The target was a CENP-V/GFA domain-containing protein.

Target sequence: MVPEGETVEGGCLCGAIRYKLTGPTLYCTQCCCIDCQKATGTGHTTIIGIHRDQLDVAGSPKIYTTHGDTGGRVNRHFCGECGGRLYTSGDLPGPIVMVQAGSLDDPNVVTPSTVIYTKDATQWDRFDPALPAFPAMGKRSPEAQAALDEIKRRPVTTAVM

Starting minibinder sequence: GRNDRRLIELMIEVFQFMAQNPDFREAAQEMLEILREMRDNGASEEEVREVRAMAEFFIHQFQEQFGFGSDDDRRRR

Structure prediction before any mutation:
Amino acid sequence: MVPEGETVEGGCLCGAIRYKLTGPTLYCTQCCCIDCQKATGTGHTTIIGIHRDQLDVAGSPKIYTTHGDTGGRVNRHFCGECGGRLYTSGDLPGPIVMVQAGSLDDPNVVTPSTVIYTKDATQWDRFDPALPAFPAMGKRSPEAQAALDEIKRRPVTTAVM
Amino acid sequence: GRNDRRLIELMIEVFQFMAQNPDFREAAQEMLEILREMRDNGASEEEVREVRAMAEFFIHQFQEQFGFGSDDDRRRR
Repeated sequence: MVPEGETVEGGCLCGAIRYKLTGPTLYCTQCCCIDCQKATGTGHTTIIGIHRDQLDVAGSPKIYTTHGDTGGRVNRHFCGECGGRLYTSGDLPGPIVMVQAGSLDDPNVVTPSTVIYTKDATQWDRFDPALPAFPAMGKRSPEAQAALDEIKRRPVTTAVM
Repeated sequence: GRNDRRLIELMIEVFQFMAQNPDFREAAQEMLEILREMRDNGASEEEVREVRAMAEFFIHQFQEQFGFGSDDDRRRR
């Protein structure tokens, strides 16, 4: 994960689009959904969630817009010269943009913590079996509910594991 | 510590946005109460780590649920 105040760089294959990403990173996940497969031409993509103000882009990416199930826009930004995929924004993500981890100059500055939409995963795509994996995103898992309930039972000033 | 205050403030902004969606309003409001308490009264590094892990999970559920189309329609394009 990229810590607060640290800046890393990335861009497309040809260099026409460059960006600076300043921490803190909010999350890093591997997404197997069909849209991610078709958008990248791979079995999954790896995305880094950050606040939109933490991404400084030089160059003019092209945008491909689709609409999600609720009608919100999903804007996929990519290089018009080489096709390099860079980041996704949209109505429903609100203040969060999702940067393609493979577009970082050094992708090893992040580590995925989850795998999502595994119901769409291809049979040949494999993931670290220690990563929490979810068939889709939707309902709160029992584990997430239990963690929330545990935190709410403890005063914040004494909530030490 | 003090370095985690900006992360907590960013998370508050994200959960305020999520609370505008009725399907996530209750969960987002619960997280906001915890995050605001931590912002106002401070939190240990361990408390921040716990809350960050939970916040990441809910943010993932929110964004992936509403950012993608139906699987059946997508496969038939």

Every structure and every judgement about binding here came from computation, not from experiment.

## Design 1

E30L+Q61I+Q65L made the starting binder a poorer predicted binder. The substitutions replaced polar side chains on helices 2 and 3 with aliphatic ones. Neither version could be placed reliably on the target, so contacts could not explain the decline. The starting sequence remained the current lead.

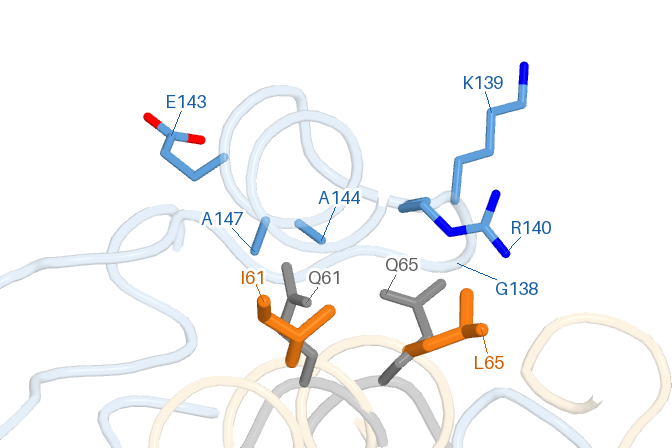
Q61I+Q65L near target G138, K139, R140 and A144, with the old binder laid onto the new pose, old side chains in gray, new ones in orange and target residues in blue. Here and below, any dashes link polar atoms that lie close in one sampled model; the text goes by what most predictions agree on, which may be fewer bonds.

## Design 2

F58W+F62L left predicted binding about the same. One aromatic side chain on helix 3 grew and another became aliphatic, but the binding mode stayed uncertain. Neither substitution was kept.

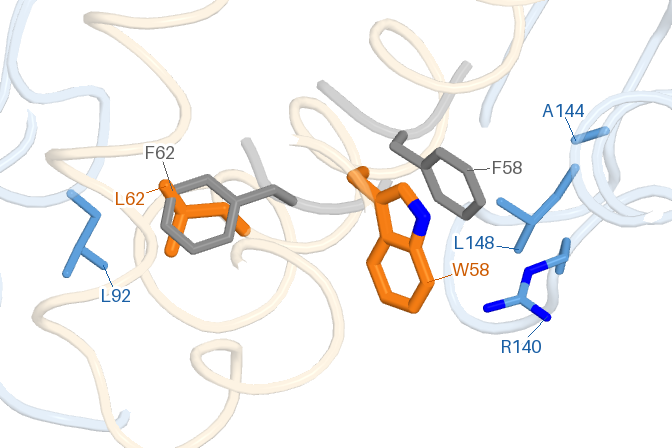
F58W+F62L with target L92, R140, A144 and L148.

## Design 3

With L7V+R52H+Q61M, predicted binding was again essentially unchanged. The set shortened a hydrophobic side chain on helix 1 and took a positive charge and an amide from helix 3. No dependable placement emerged, and the starting sequence stayed the current lead.

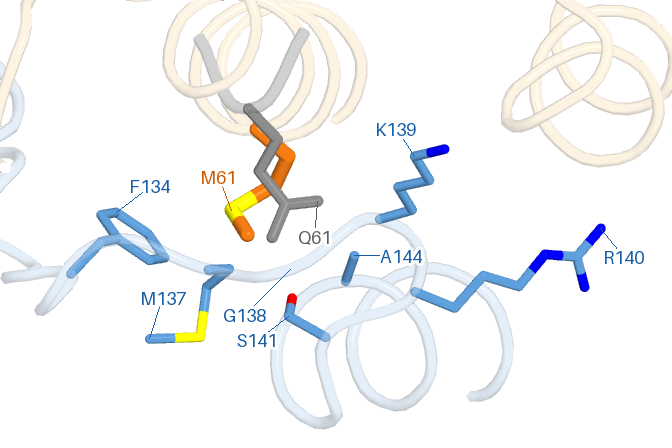
Q61M with target F134, M137, G138, K139 and R140.

## Design 4

E13F was predicted to destabilize the complex. An acidic side chain on helix 1 gave way to a bulky ring with no hydrogen-bonding groups. With both poses in doubt, the loss could not be traced to a contact, and E13 was retained.

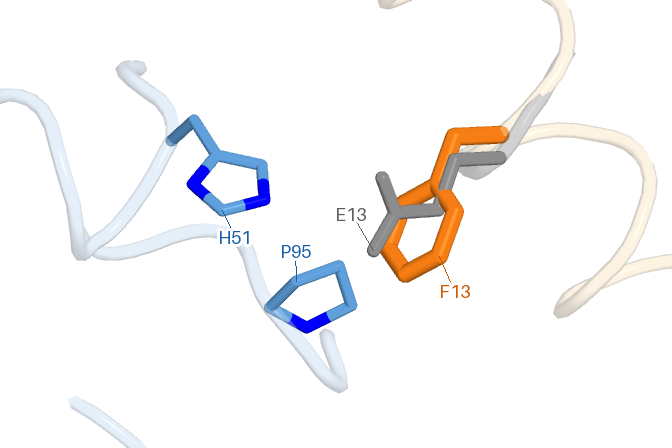
E13F beside target H51 and P95.

## Design 5

E50Q gave a design expected to bind about as well as the current lead. It removed a negative charge from helix 3 while preserving the side chain's size. The binder's position on the target remained unresolved, and the substitution was dropped.

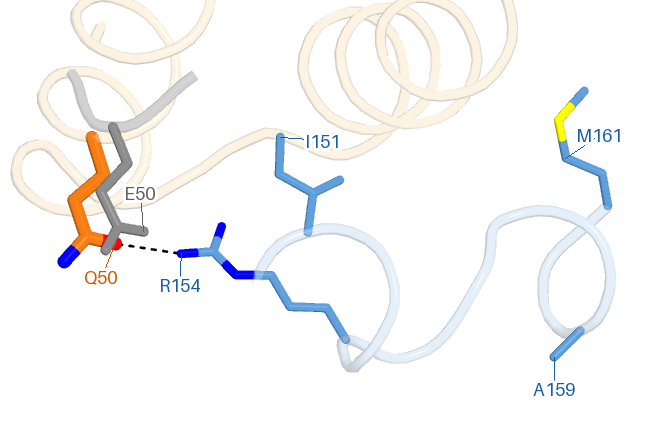
E50Q with target I151, R154, A159 and M161.

## Design 6

Predicted binding was weaker with E46Y+F57K. On helix 3, an acid became an aromatic residue and a phenyl ring became a flexible, positively charged chain. Neither model was reliable enough to show which mattered, and the starting sequence was carried forward.

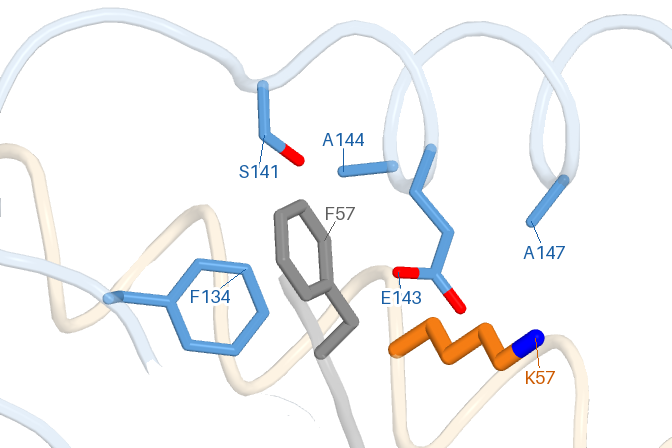
F57K near target F134, S141, E143, A144 and A147.

## Design 7

M54L was expected to be a much stronger binder. The binder now took up a well-defined position, in which L54 on helix 3 rested against A144, A147 and L148 of a target helix.

Those residues formed a nonpolar patch, with the small alanines leaving room for an incoming side chain. Leucine is branched and less flexible than methionine, so it may have fitted this patch more snugly and at a lower entropic cost, although there were no trustworthy M54 contacts for comparison. This design became the current lead.

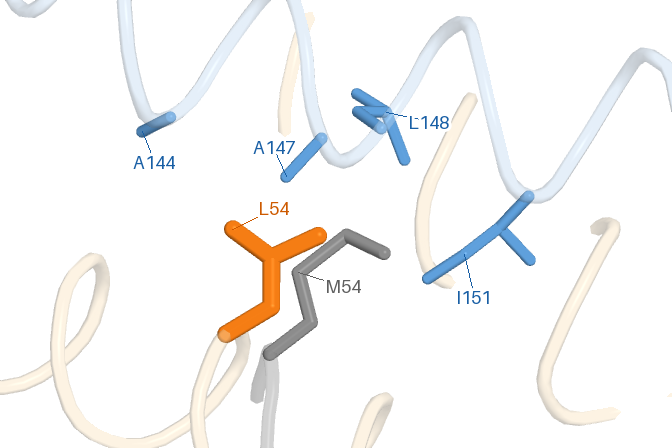
M54L with target A144, A147, L148 and I151.

## Design 8

H60N made a far poorer predicted binder. In the current lead, H60 on helix 3 lay among target Y27, T29, I116 and M137. N60 exchanged that packing for a hydrogen bond to target T114. Binder I59 also lost contact with target I96, binder Q63 with target P93, and binder E64 lost its hydrogen bond to target Y117.

The flat imidazole ring probably filled a partly nonpolar site that the smaller amide could not, helping to seat its neighbours as well. H60 was retained.

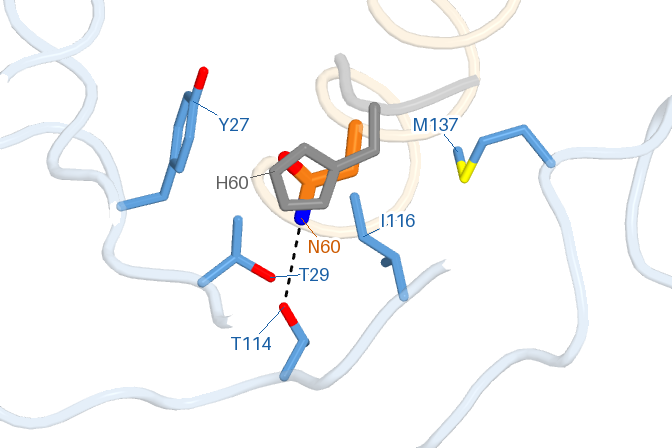
H60N among target Y27, T29, T114, I116 and M137.

## Design 9

D72P was predicted to destabilize the complex greatly. D72, in the loop after helix 3, had sat near the like charge of target D69, whereas P72 only grazed target I34. Binder R75 gained packing against target I34, and binder Q63 lost its contact with target P93.

Removing a repulsion would ordinarily help, so the contacts explained this result poorly. Proline's restricted backbone may have forced the loop into a less suitable shape. The substitution was discarded.

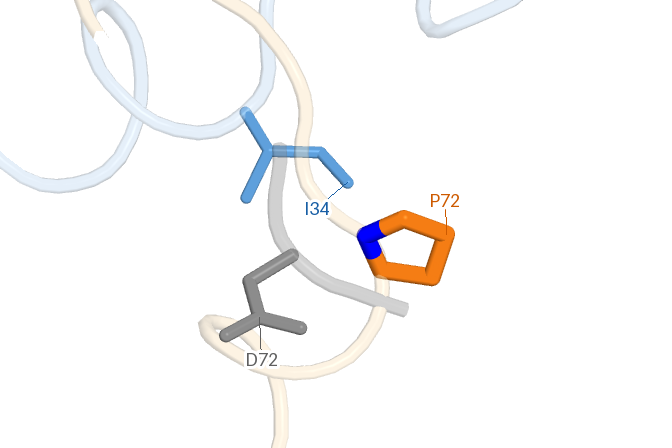
D72P near target I34, with the old binder laid onto the new pose.

## Design 10

For A27P+F68V+S70G, predicted binding was much weaker. Loop residue F68 had nestled against target I47, V74, T88 and M98, while V68 merely brushed target Y117. Position 70 shifted its faint contact from target D35 and Y117 to D69. On helix 2, A27 had no persistent partner, and P27 only just reached target L148.

Binder H60 gained contact with target T114, as did binder E64 with target I116. However, H60 left target M137, and binder Q61 and E64 lost their hydrogen bonds to the target backbone at K139 and G138. A proline distorting helix 2 was one plausible cause, but the substitutions were not separated. The current lead stood.

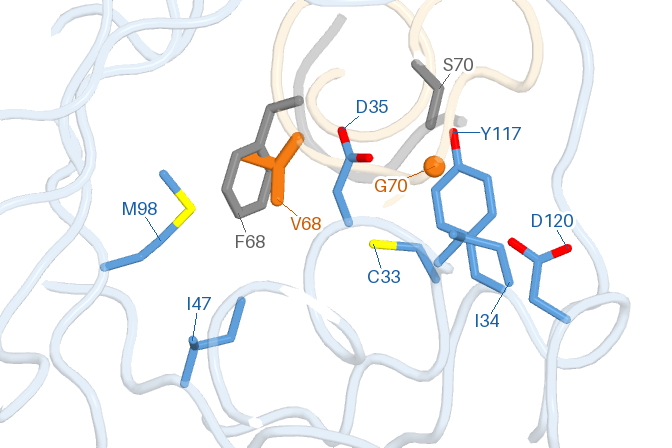
F68V+S70G with target D35, I47, M98 and Y117.

## Design 11

Q63F+E64D, both on helix 3, produced a better predicted binder. Q63 had hydrogen-bonded to target Y27 and leaned on P93. F63 gave up the hydrogen bond but spread across target P93, I96 and M98. D64 preserved the hydrogen bond to target Y117 and the packing with Y117 and M137, though it no longer reached the backbone of target G138. Elsewhere, binder F66 gained a main-chain hydrogen bond with target D69, and binder F17 lost contact with target P93.

A hydrophobic residue at position 63 plausibly suited that nonpolar surface better than an amide, though neither substitution was tried alone. Both were carried into the new current lead.

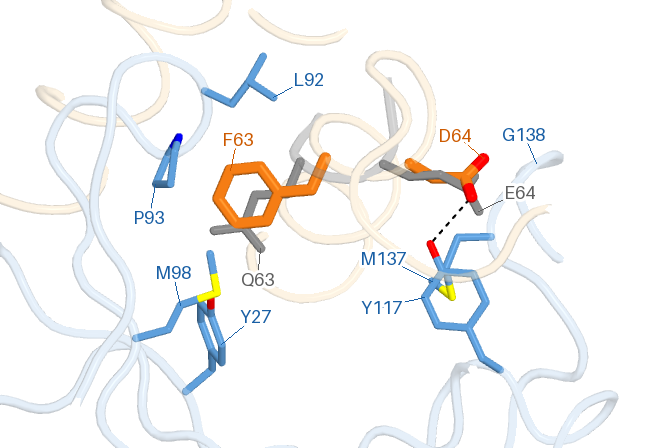
Q63F+E64D with target Y27, P93, M98, Y117, M137 and G138.

## Design 12

M11F+F66Q+S70G was predicted to stabilize the complex. On helix 1, F11 settled against target L26, which M11 had only skimmed, and binder L10 joined it there. On helix 3, Q66 kept the main-chain hydrogen bond with target D69 and the contact with L92, but lost target T70. In the loop, S70 had rested on target Y117, whereas G70 made only slight contact with target D35. Binder R76 gained packing against target I34.

Fuller coverage of target L26 or a more flexible loop could each have contributed. The whole set passed into the current lead.

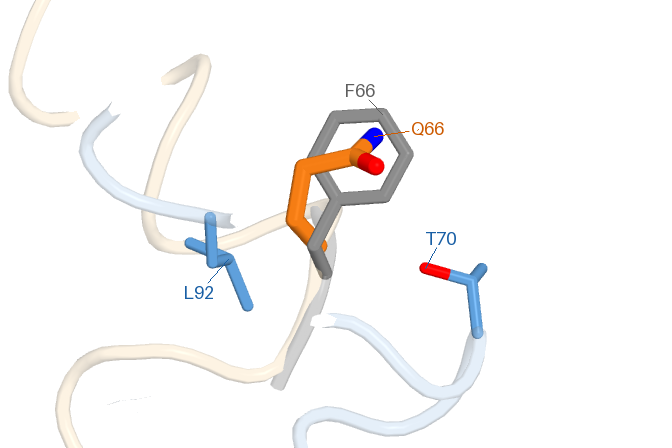
F66Q beside target T70 and L92.

## Design 13

F63M made no appreciable difference to predicted binding. M63 still covered target P93 and I96 but no longer M98, and binder R76 lost its contact with target I34. The site appeared to accept a sizeable hydrophobic side chain with or without a ring. F63 was kept.

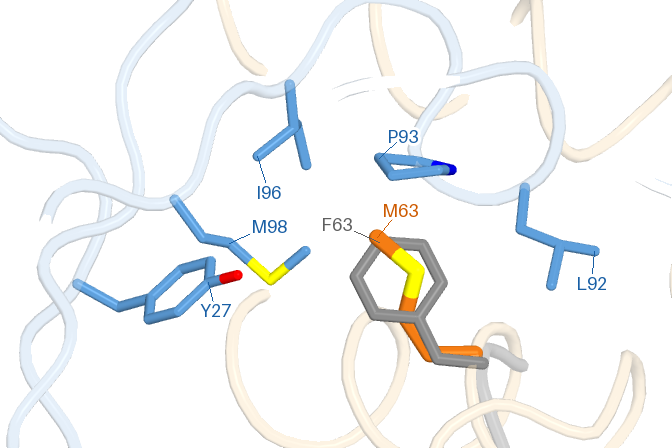
F63M with target Y27, L92, P93, I96 and M98.

## Design 14

F68V alone was expected to bind about as well as the current lead. F68 had contacted target V74, T88, L92 and M98, and V68 retained only L92. Binder R75 also lost its salt bridge with target D35, and binder R76 its packing with target I34.

These loop contacts seemed to contribute little overall. That pointed toward A27P, or the combination, as the trouble in design 10, although the surrounding sequence had since changed. F68 stayed.

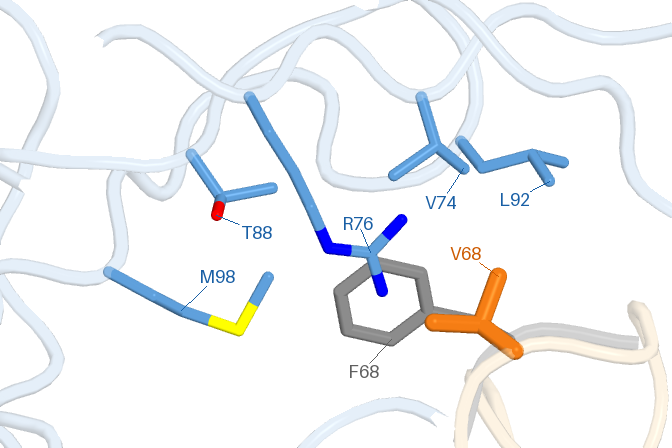
F68V with target V74, R76, T88, L92 and M98.

## Design 15

R52M+L54Q+G70S was expected to be a weaker binder. R52 on helix 3 had hydrogen-bonded to the backbone of target T25 and L26, while M52 found no lasting partner. Q54 stayed against target A144 and L148 but lost A147. Position 70 moved its marginal contact from target D35 to Y117. Binder E30 and E56 lost packing with target L148 and T114, respectively, and the salt bridge from binder E50 to target R154 disappeared.

A polar amide on the nonpolar patch and the missing hydrogen bonds were both reasonable explanations. None of the substitutions was kept.

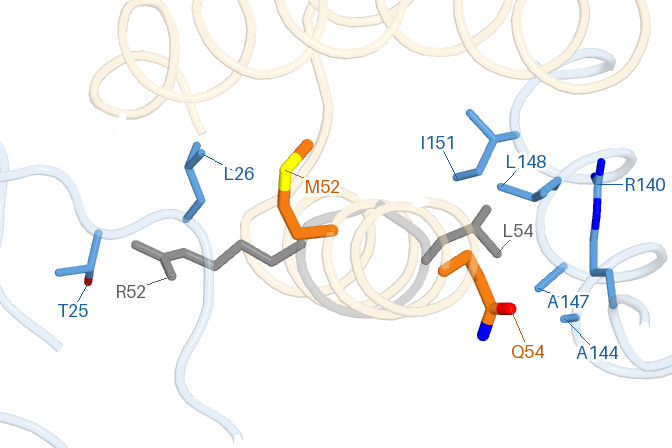
R52M+L54Q with target T25, L26, A144, A147 and L148.

## Design 16

Predicted binding was far weaker with E13A+I59L. E13 had both hydrogen-bonded to and packed against target H51, and A13 made no stable contact. On helix 3, L59 met target Y27 and I96 just as I59 had. New contacts from binder E30 to target K152, binder F57 to target S141 and binder D64 to the target G138 backbone did not compensate.

Losing the H51 interaction was the more visible cause, but leucine's different branching might also have spoiled the fit at position 59. The current lead was unchanged.

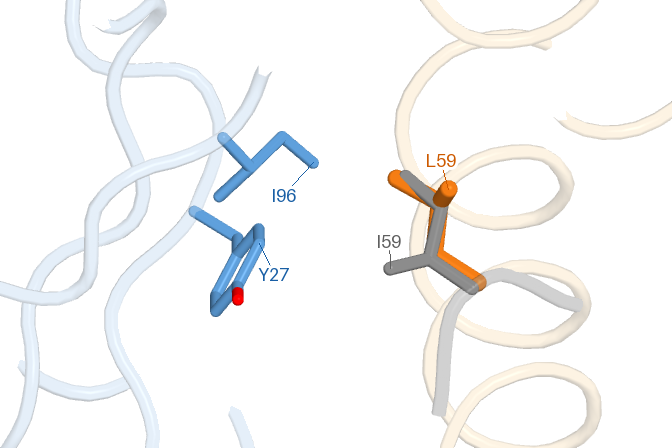
I59L beside target Y27 and I96.

## Design 17

E13L+F17V+G70K gave a much poorer predicted binder. In the current lead, E13 engaged target H51, F17 on the same helix lay across target P93, G94 and P95, and G70 lightly touched target D35. The variant could no longer be positioned with confidence.

Leucine cannot make glutamate's hydrogen bond, and valine offers prolines much less surface than a phenyl ring, so helix 1 may have lost its footing. An effect of the lysine could not be excluded. The set was dropped.

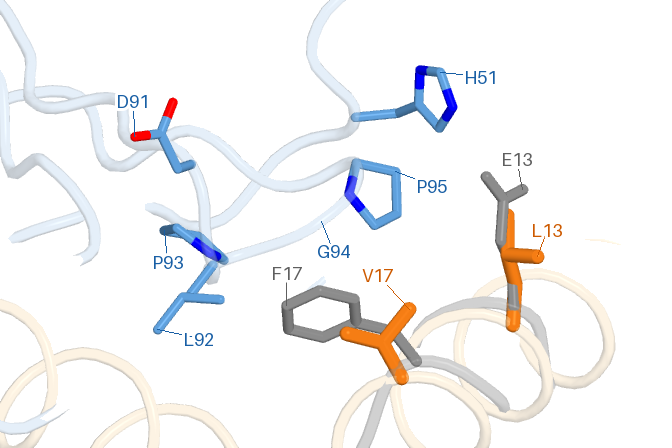
E13L+F17V with target H51, P93, G94 and P95.

## Design 18

R52Q+D64E+G69I was predicted to leave the complex about as stable as before. Q52 reproduced arginine's hydrogen bonds to the backbone of target T25 and L26, suggesting that a donor mattered more there than a charge. E64 kept the contacts with target Y117 and M137 and added hydrogen bonds to the backbone of M137 and G138. In the loop, I69 packed against target Y117, where G69 had only skirted target C33, D35 and Y117. The added contacts brought no net predicted gain, and the current lead was retained.

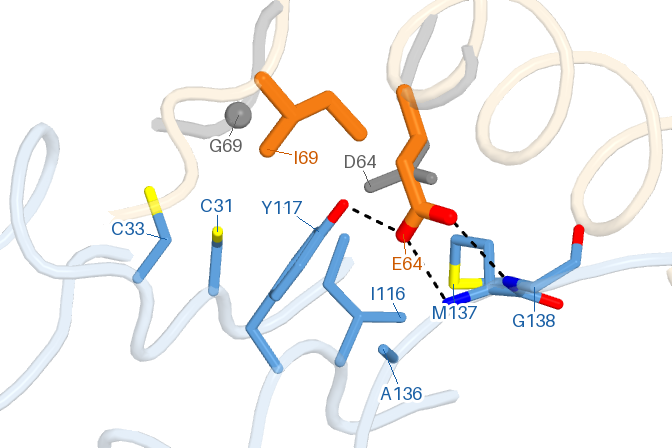
D64E+G69I with target C33, Y117, M137 and G138.

## Design 19

F11L yielded a comparable predicted binder. L11 rested on target L26 as F11 had, so an aromatic ring seemed unnecessary. Binder L10 and R52 lost their interactions with target L26, and binder E56 its packing with target T114, at no evident cost. F11 was kept.

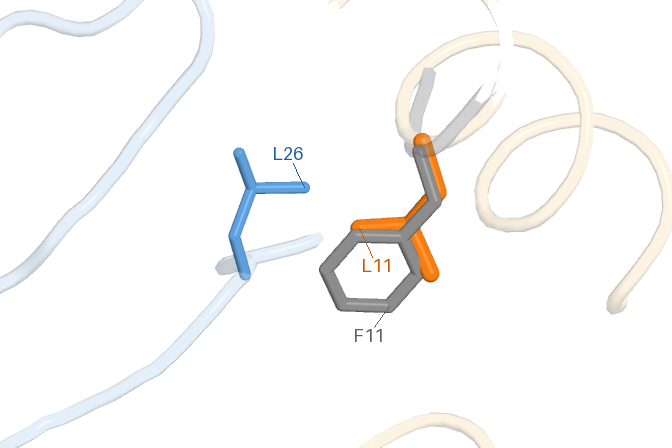
F11L beside target L26.

## The resulting binder

Design 12 was the best overall and was expected to be a much stronger binder than the starting sequence. It carried M11F+M54L+Q63F+E64D+F66Q+S70G, and its interface was modelled with confidence.

Final sequence: GRNDRRLIELFIEVFQFMAQNPDFREAAQEMLEILREMRDNGASEEEVREVRALAEFFIHQFFDQQGFGGDDDRRRR

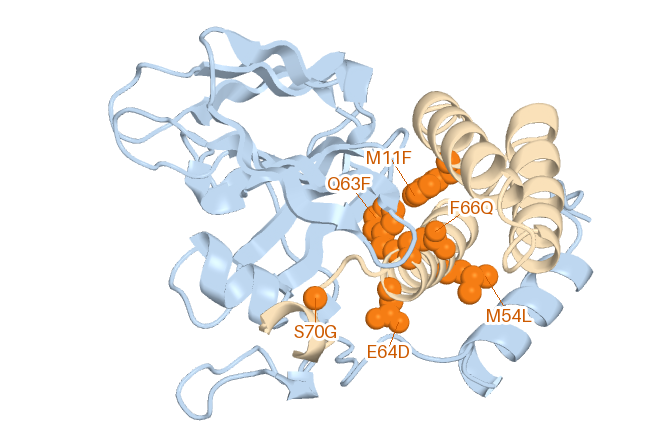
The whole final complex, with the target in pale blue, the binder in pale orange and the side chains that differ from the start as orange spheres.

## What the predictions favored

The clearest preferences lay on binder helix 3. The predictions strongly favored leucine over methionine at position 54, against target A144, A147 and L148, and histidine over asparagine at position 60, among target Y27, T29, I116 and M137. Position 63 accepted phenylalanine or methionine against target P93 and I96, and either acid at position 64 hydrogen-bonded to target Y117. Combined substitutions also suggested keeping I59 and a hydrogen-bond donor, arginine or glutamine, at position 52.

On helix 1, the predictions favored glutamate at position 13, facing target H51. Every design that replaced it was a poorer predicted binder, though most carried other substitutions. Phenylalanine or leucine served at position 11 against target L26, and F17 over the target's P93 to P95 loop appeared worth preserving, on less direct evidence.

The binder's loop tolerated a smaller side chain at position 68 in design 14, but proline at position 72 was strongly disfavored. The other choices to avoid, seen only in combinations, were proline within helix 2, a polar side chain at position 54, and a nonpolar one at position 52.